Side-chain replacements in an antibody Fv against a bacterial GCN5-related N-acetyltransferase

Target sequence: MYIRIAIDDDLNALATLFDEYRMCLGRESNLKDCKAFIQARLFENDSVIFLAFKSDVPVGFIQLFPSYSTILLKPLWYFDDLFVLEDYRGSGIATALVAKAKELADEAQVVAVRRDNIEGEGFLLI

Starting Fv, with heavy chain (HC) and light chain (LC) each numbered sequentially: VH: QVQLQQPGSELVRPGASVKLSCKASGYPGFPHPMHWVKQRPGQGLEWIGNIKPYRDNINYNEKFKRKATLTVDTSSNTAYMELSSLTSEDSAVYFCTVGLPAYWGQGTSVTVSS VL: DVVMTQTPLSLPVSLGDQASISCRSSQSLKTFFFLSETHWYLQKPGQSPKLLIYKVSNRFSGVPDRFSGSGSGTDFTLKISRVEAEDLGVYFCSQSGLFSYTFGGGTKLEIK

Predicted starting complex, target first:
């Protein structure tokens, strides 16, 4: 298993994973809008997506949005979305994706958090 | 292809307000940022602010925070900028633009005259 | 606030010359989230700016390959390998950040 930052060439793989993720959350399949959304994020360079591979197959992702915390007086990476394909769950891929997000935050001296909690310097918010 | 339609000109009195429109078509502003940029005659470009509708997020250049109000109507893919308490220094061309910015409207020429 | 400083302010050229325009940011763009980027625009008289180069070195759709961009950190360059009459106008660099955007002051590319 390896994890890297997604690039423009990953668009189709990411769109498929995003569509699967949304369907798992009860949304109808909409590959076209997933592709347009991800293409915009890669073009605008306004988020970071880590992509996890198992045997060269893309199997999961985490998407990070940079922000600032007034409470912490620091920049932060927050993520709302973390996903691993059902057949690959339970093997540590989600944990590894979160670890990559934390590694990025440490390199940039920022905090990594979820939308409803904070990680990094030990904070969790609801 | 993205098209941004702006009115050509607006003539307004000092002290009044004006609301400029920018209608996007071809590839709507969602999921891209929508920006406004000021250019006085013979001058450079000043970024006023943007809206990121996909994040419910509005950012302003500090210089324009008390001058401009940005809104968007996603049902019509139309962005608006309201300029308040107009003075002669507000006479300029105002561009709307989408993306990095990448796609630009033709601009609205605002003239503030007594 | 990131200030983008362009040099030169005016660049006289003969058709067919190589042209080079520099842009310097007041802060390093490399170290902040890896998401701040530099872009280049051409504005011809009476027209809107048009995107030429995005994210330092990528040519936008329809831009001739005589245009190239490079740079990192605080120093960025736009090059035109052979200037044509249609390339004349004012060139702007810009910086896109998470919460603010800025433009350089412009460089006028003109004959002579």
């Amino acid at each position: 298993m390896y994890i890297r930052i997604a690039i423009d060439d990953d668009l189709n793989a990411l769109a498929t994973l995003f569509d699967e993720y949304r369907m798992c959350l009860g949304r109808e399949s909409n590959l076209k809008d997933c592709k347009a959304f991800i293409q915009a994020r890669l073009f605008e360079n306004d988020s970071v997506i880590f992509l996890a591979f198992k045997s060269d197959v893309p199997v999961g992702f985490i998407q990070l949005f940079p922000s600032y915390s007034t409470i912490l007086l620091k920049p932060l990476w927050y993520f709302d979305d973390l996903f691993v394909l059902e057949d690959y769950r339970g093997s540590g891929i989600a944990t590894a994706l979160v670890a990559k997000a934390k590694e990025l935050a440490d390199e940039a001296q920022v905090v990594a958090v979820r939308r409803d909690n904070i990680e990094g310097e030990g904070f969790l918010l609801i | 292809q993205v098209q941004l339609q702006q009115p050509g000109s607006e003539l307004v009195r000092p002290g009044a307000s004006v609301k400029l429109s920018c209608k996007a078509s071809g590839y709507p502003g969602f999921p891209h940022p929508m920006h406004w940029v000021k250019q006085r005659p013979g001058q450079g470009l000043e970024w006023i602010g943007n809206i990121k509708p996909y994040r419910d997020n509005i950012n302003y250049n500090e210089k324009f925070k008390r001058k401009a109000t940005l809104t968007v109507d996603t049902s019509s893919n139309t962005a608006y900028m309201e300029l308040s308490s107009l003075t002669s220094e507000d006479s300029a061309v105002y561009f709307c633009t989408v993306g990095l910015p990448a796609y630009w409207g033709q601009g609205t020429s605002v003239t503030v005259s007594s | 606030d990131v200030v983008m400083t362009q040099t030169p302010l005016s660049l006289p050229v003969s058709l067919g010359d190589q042209a080079s325009i520099s842009c310097r940011s007041s802060q390093s763009l490399k170290t902040f989230f890896f998401l701040s980027e530099t872009h280049w625009y051409l504005q011809k008289p009476g027209q809107s700016p048009k995107l030429l180069i995005y994210k330092v070195s990528n040519r936008f759709s329809g831009v001739p390959d005589r245009f190239s961009g490079s740079g990192s950190g605080t120093d960025f360059t736009l090059k035109i390998s052979r200037v044509e009459a249609e390339d004349l106008g004012v060139y702007f660099c810009s910086q896109s950040g998470l919460f603010s955007y800025t433009f350089g002051g412009g460089t006028k590319l003109e004959i002579k």

All structures and binding effects described here were computed, not measured.

Mutant 1. HC P31I + HC Y54W changed a CDR-H1 proline that touched target F37 and A40, and a CDR-H2 tyrosine that hydrogen-bonded to target R41 and D46. Predicted affinity increased, and both replacements were kept. HC I31 added target A36 and preserved a backbone hydrogen bond to R41, while HC W54 traded the tyrosine's hydrogen bonds for packing against target F37 and R41. Wider nonpolar coverage of this helix probably outweighed the lost bonds, though neither replacement was tested alone.

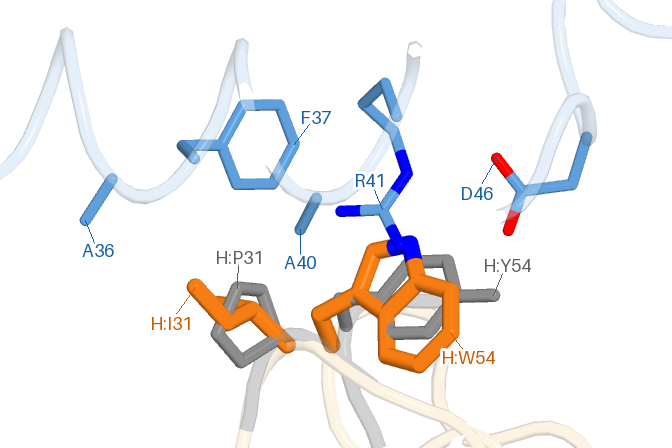
HC P31I + HC Y54W near target A36, F37, A40, R41 and D46, with old side chains gray, new ones orange and target residues blue. Here and below, any dashes link polar atoms that lie close in one sampled model; the description keeps to bonds found in a majority of the models.

Mutant 2. LC F32L + LC F34G altered two CDR-L1 phenylalanines, the first touching target Y68 and the second target I5 and L104. Predicted affinity held about level, so mutant 1 remained the best design so far. LC L32 lay against target P66 and W77, and the glycine made no lasting contact. Either the rings mattered little or a gain offset a loss.

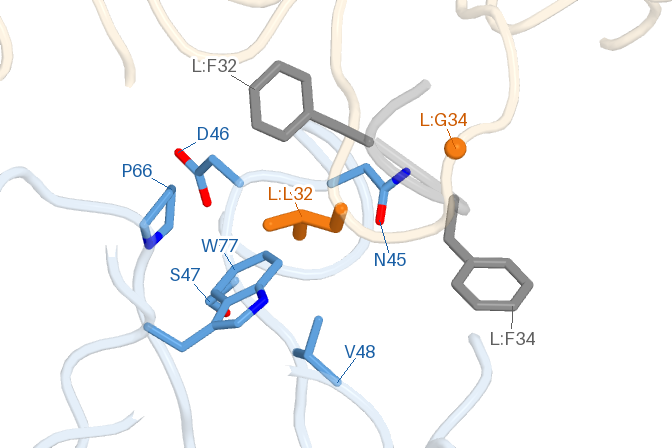
LC F32L + LC F34G with target N45, D46, S47, V48, P66 and W77, the old binder superimposed on the new pose.

Mutant 3. HC R55F + LC K55F replaced a CDR-H2 arginine that touched target F65 and hydrogen-bonded to Y78, and a CDR-L2 lysine that bonded to the backbone of target L42 and F43. The mutant was a far poorer predicted binder and was dropped. It could not be placed reliably on the target. Phenylalanine's rigid ring cannot donate these hydrogen bonds and may have fitted badly at either site.

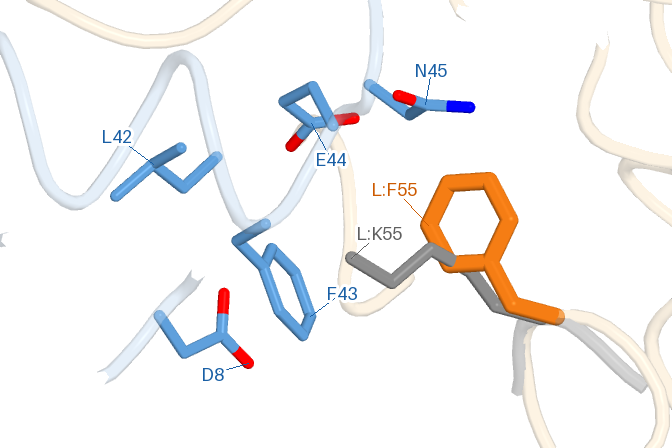
LC K55F with target D8, L42, F43, E44 and N45, the mutant superimposed on the earlier design's pose.

Mutant 4. LC F33M + LC K55L changed a CDR-L1 ring resting against target A108 and the same backbone-binding lysine. The pair performed about as well in silico as mutant 1 and was not kept. LC M33 only grazed target W77, LC L55 met target N45, and LC E37 lost its hydrogen bond to N45. The lysine's hydrogen bonds therefore appeared dispensable, at least in this combination.

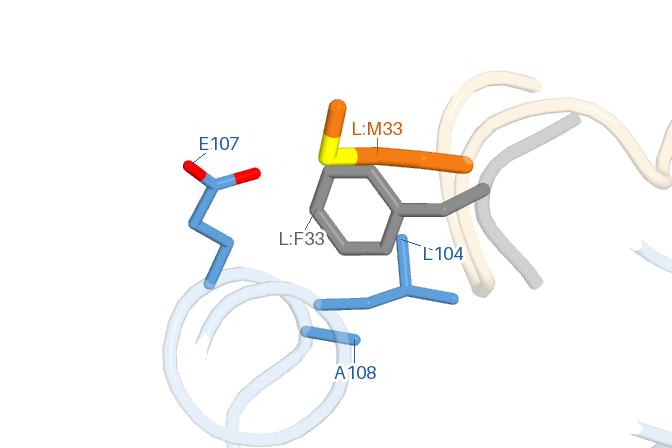
LC F33M near target L104, E107 and A108.

Mutant 5. HC K52M replaced a CDR-H2 lysine with no consistent target contact. It outperformed mutant 1 in silico and became the best design so far. The methionine also stayed off the target, but HC R55 gained a hydrogen bond to the backbone of target P66, LC K55 met target F43, and LC F99 met target S67. The effect seemed indirect: removing a charge near HC R55 may have helped the loop settle.

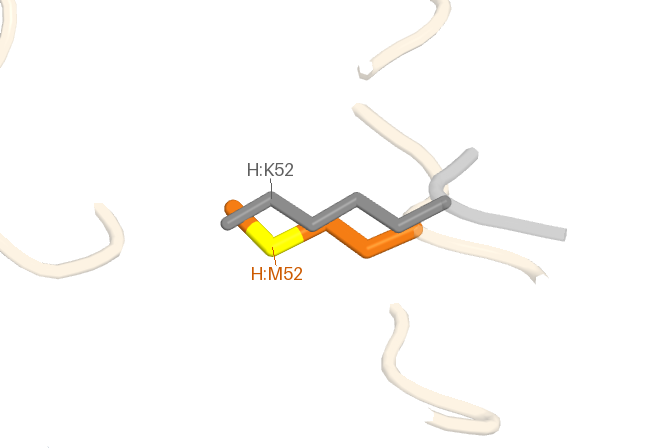
HC K52M, with no target residue close enough to be drawn.

Mutant 6. HC P33M + LC F99Y changed a CDR-H1 proline against target E44 and a CDR-L3 ring spanning target P66, S67 and Y68. Predicted affinity decreased, and mutant 5 stayed in place. HC M33 gained a backbone hydrogen bond to target E44 and reached D46, but LC Y99 held only target Y68. HC L100 also lost its backbone bond to E44, and HC I31 left target A40. The new contacts apparently did not repay those displaced.

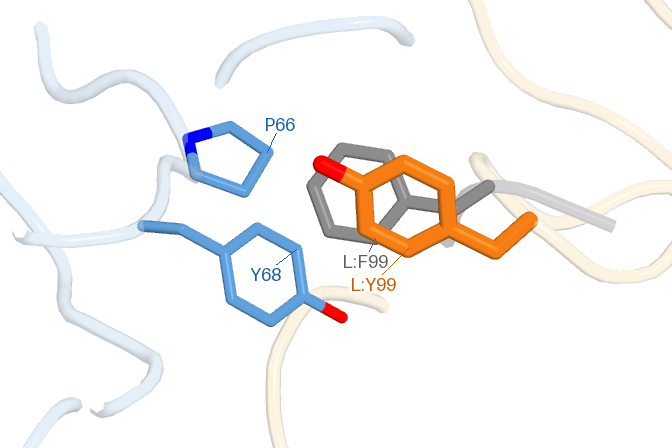
LC F99Y with target P66 and Y68, the old binder superimposed on the new pose.

Mutant 7. HC I31S + HC R55K replaced the isoleucine covering target A36, F37 and A40, and the arginine engaging target F65 and P66. This pair underperformed by a wide margin in silico and was discarded. HC S31 retained only the backbone bond to target R41, while HC K55 brushed target F65 without bonding to P66. Serine probably offered too little nonpolar surface, and lysine lacks arginine's broad hydrogen-bonding head.

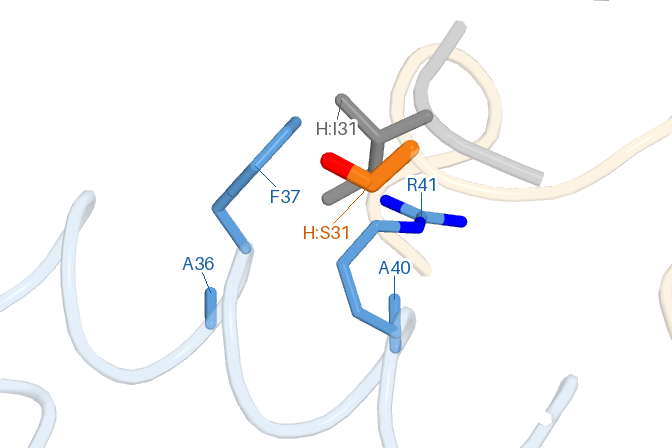
HC I31S near target A36, F37, A40 and R41.

Mutant 8. HC I31Q + LC F33L changed that isoleucine again, along with a ring that now lay against target P75 and W77. The result was a poorer predicted binder than mutant 5 and was set aside. HC Q31 kept target F37 and the R41 bond but lost A36 and A40. LC L33 only skimmed target P66, P75 and W77. Thinner hydrophobic packing at either site could account for the decline.

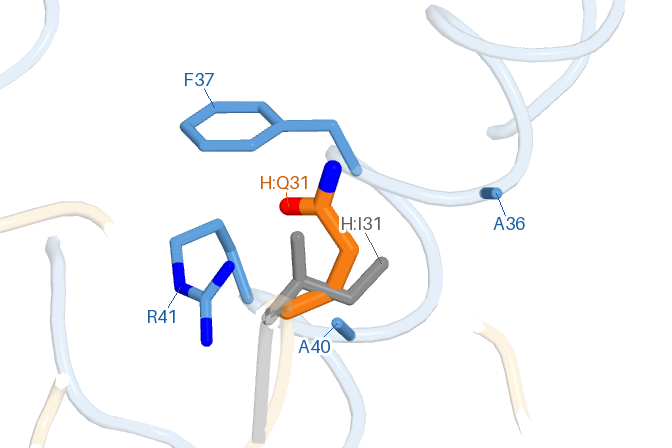
HC I31Q near target A36, F37, A40 and R41.

Mutant 9. HC L100I + LC F60P altered a CDR-H3 leucine touching target F43 and E44, and a CDR-L2 ring in marginal contact with F43. Predicted affinity fell, so neither was retained. HC I100 kept the backbone bond to target E44 but no longer packed against it, and LC P60 lay clear of the target. HC R55 lost its bond to target P66, although LC L35 gained one to target N45. Isoleucine branches closer to the backbone than leucine and may have fitted less well.

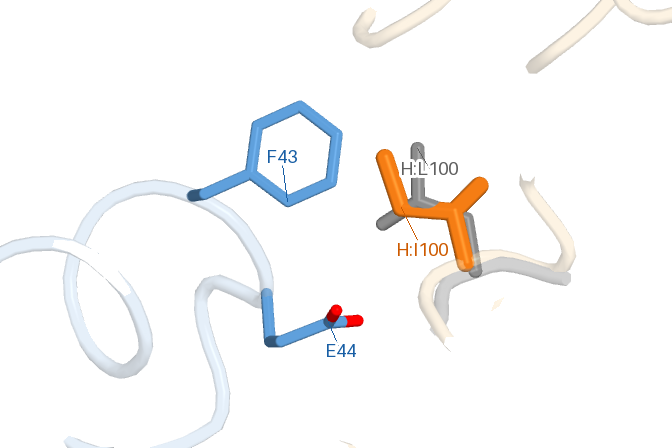
HC L100I near target F43 and E44.

Mutant 10. HC I31A + HC H32L replaced the helix-covering isoleucine and a neighboring histidine that touched target A40 and hydrogen-bonded to E44. The mutant underperformed in silico, leaving mutant 5 ahead. HC A31 lost target A36 and A40, while HC L32 preserved the histidine's packing but not its bond. Less nonpolar coverage, the loss of a polar partner for the carboxylate, or both were plausible causes.

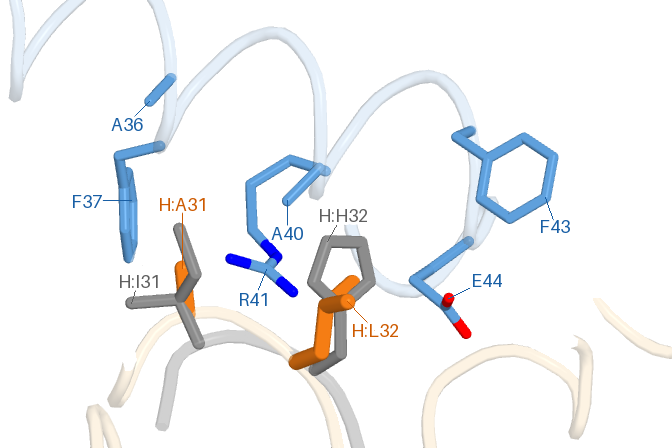
HC I31A + HC H32L near target A36, F37, A40, R41, F43 and E44.

Mutant 11. HC A102P + LC F34H changed a CDR-H3 alanine against target F43 and a ring touching target L104 and A108. Predicted affinity decreased sharply, and the pair was rejected. HC P102 still met target F43, but LC H34 made no stable contact. HC R55 slipped off target F65, and LC F99 off target P66 and S67. Since glycine at LC 34 had been tolerated in mutant 2, losing that ring seemed an insufficient explanation. Proline may have strained CDR-H3, or histidine may have been unwelcome.

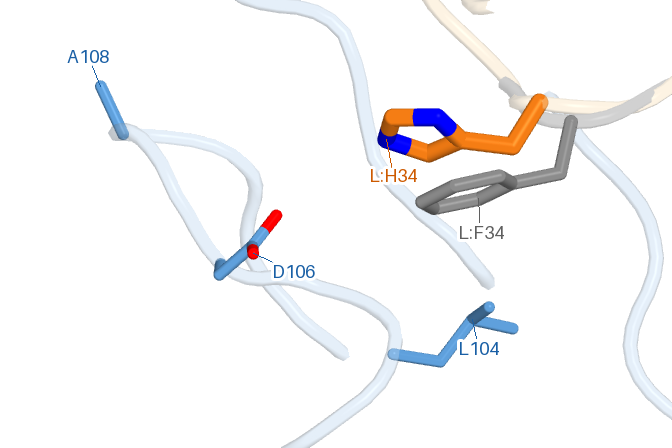
LC F34H near target L104, D106 and A108.

Mutant 12. HC I31F + LC F32M replaced the isoleucine over target A36, F37 and A40, and a ring that by now had no persistent contact. This was a better predicted binder than mutant 5, and both replacements were carried forward. HC F31 covered target D33, A36 and F37, giving up A40 but keeping the R41 bond. LC M32 reached target P75 and V110. The large ring and the flexible methionine each found new surface, so either could have supplied the gain.

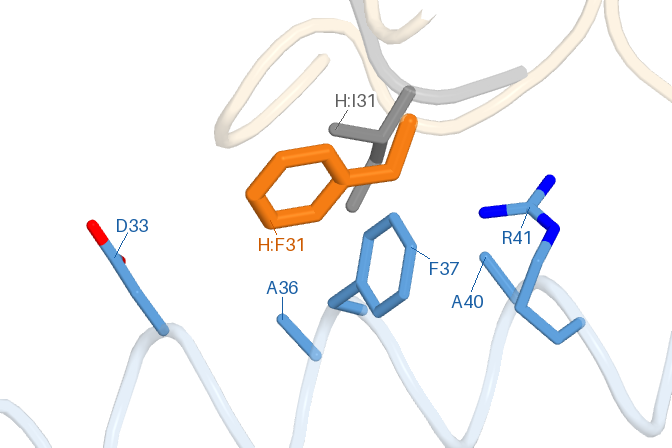
HC I31F near target D33, A36, F37, A40 and R41.

Mutant 13. LC E37Q neutralized a CDR-L1 glutamate that hydrogen-bonded to target N45. Predicted affinity was essentially unchanged, and mutant 12 remained the best design so far. The glutamine made only slight contact with N45, suggesting, as in mutant 4, that this bond contributed little.

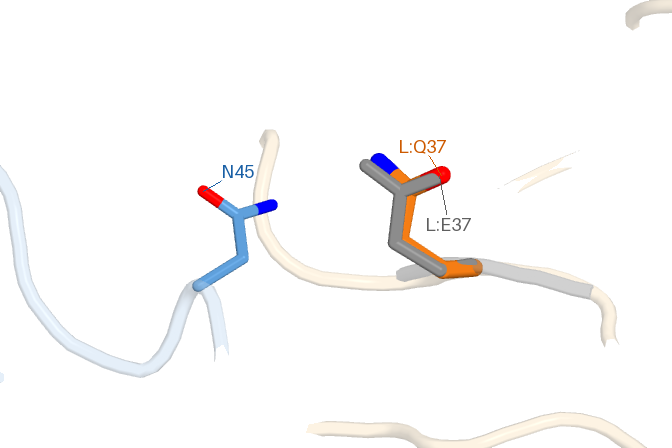
LC E37Q near target N45.

Mutant 14. HC R55K + HC G99K changed the arginine bonded to target P66 and a CDR-H3 glycine that just reached target E44. The pair underperformed mutant 12 in silico and was not adopted. HC K55 lost touch with the target. HC K99 lay against target F43 without forming a salt bridge to E44, while HC L100 lost its packing with E44 and HC A102 with F43. Despite some new LC contacts, crowding in CDR-H3 or the missing arginine bond probably cost more.

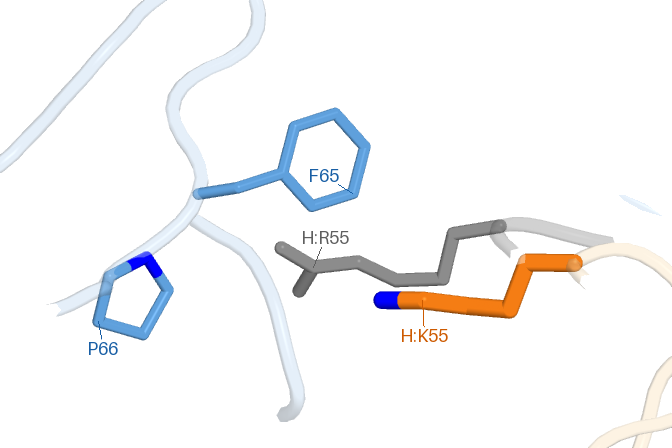
HC R55K near target F65 and P66.

Mutant 12 was the best design overall, carrying HC P31F + HC K52M + HC Y54W + LC F32M. It was a far better predicted binder than the starting Fv, with a moderately confident modelled interface.

Final sequence: VH: QVQLQQPGSELVRPGASVKLSCKASGYPGFFHPMHWVKQRPGQGLEWIGNIMPWRDNINYNEKFKRKATLTVDTSSNTAYMELSSLTSEDSAVYFCTVGLPAYWGQGTSVTVSS VL: DVVMTQTPLSLPVSLGDQASISCRSSQSLKTMFFLSETHWYLQKPGQSPKLLIYKVSNRFSGVPDRFSGSGSGTDFTLKISRVEAEDLGVYFCSQSGLFSYTFGGGTKLEIK

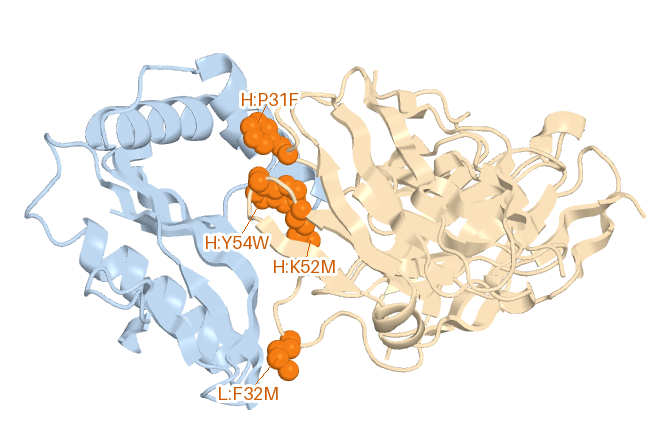
The final complex, with the target pale blue, the binder pale orange and side chains that differ from the start shown as orange spheres.

The predictions favored large hydrophobic side chains at HC 31 and HC 54, against the target helix bearing A36, F37 and R41. Around target F43 and E44, they favored retaining HC H32, P33, G99, L100 and A102, which combined close packing with hydrogen bonds to E44. Arginine was preferred at HC 55, facing target P66, with methionine rather than lysine at nearby HC 52. Nonpolar LC M32, F33, L35, L98 and F99 covered the target surface around P66, Y68, P75 and W77, while the hydrogen bonds of LC E37 and K55 seemed less important.

The predictions argued against small or polar residues at HC 31, replacing HC R55, and reshaping CDR-H3. Each warning came from paired replacements, so the blame on any one position remained an inference.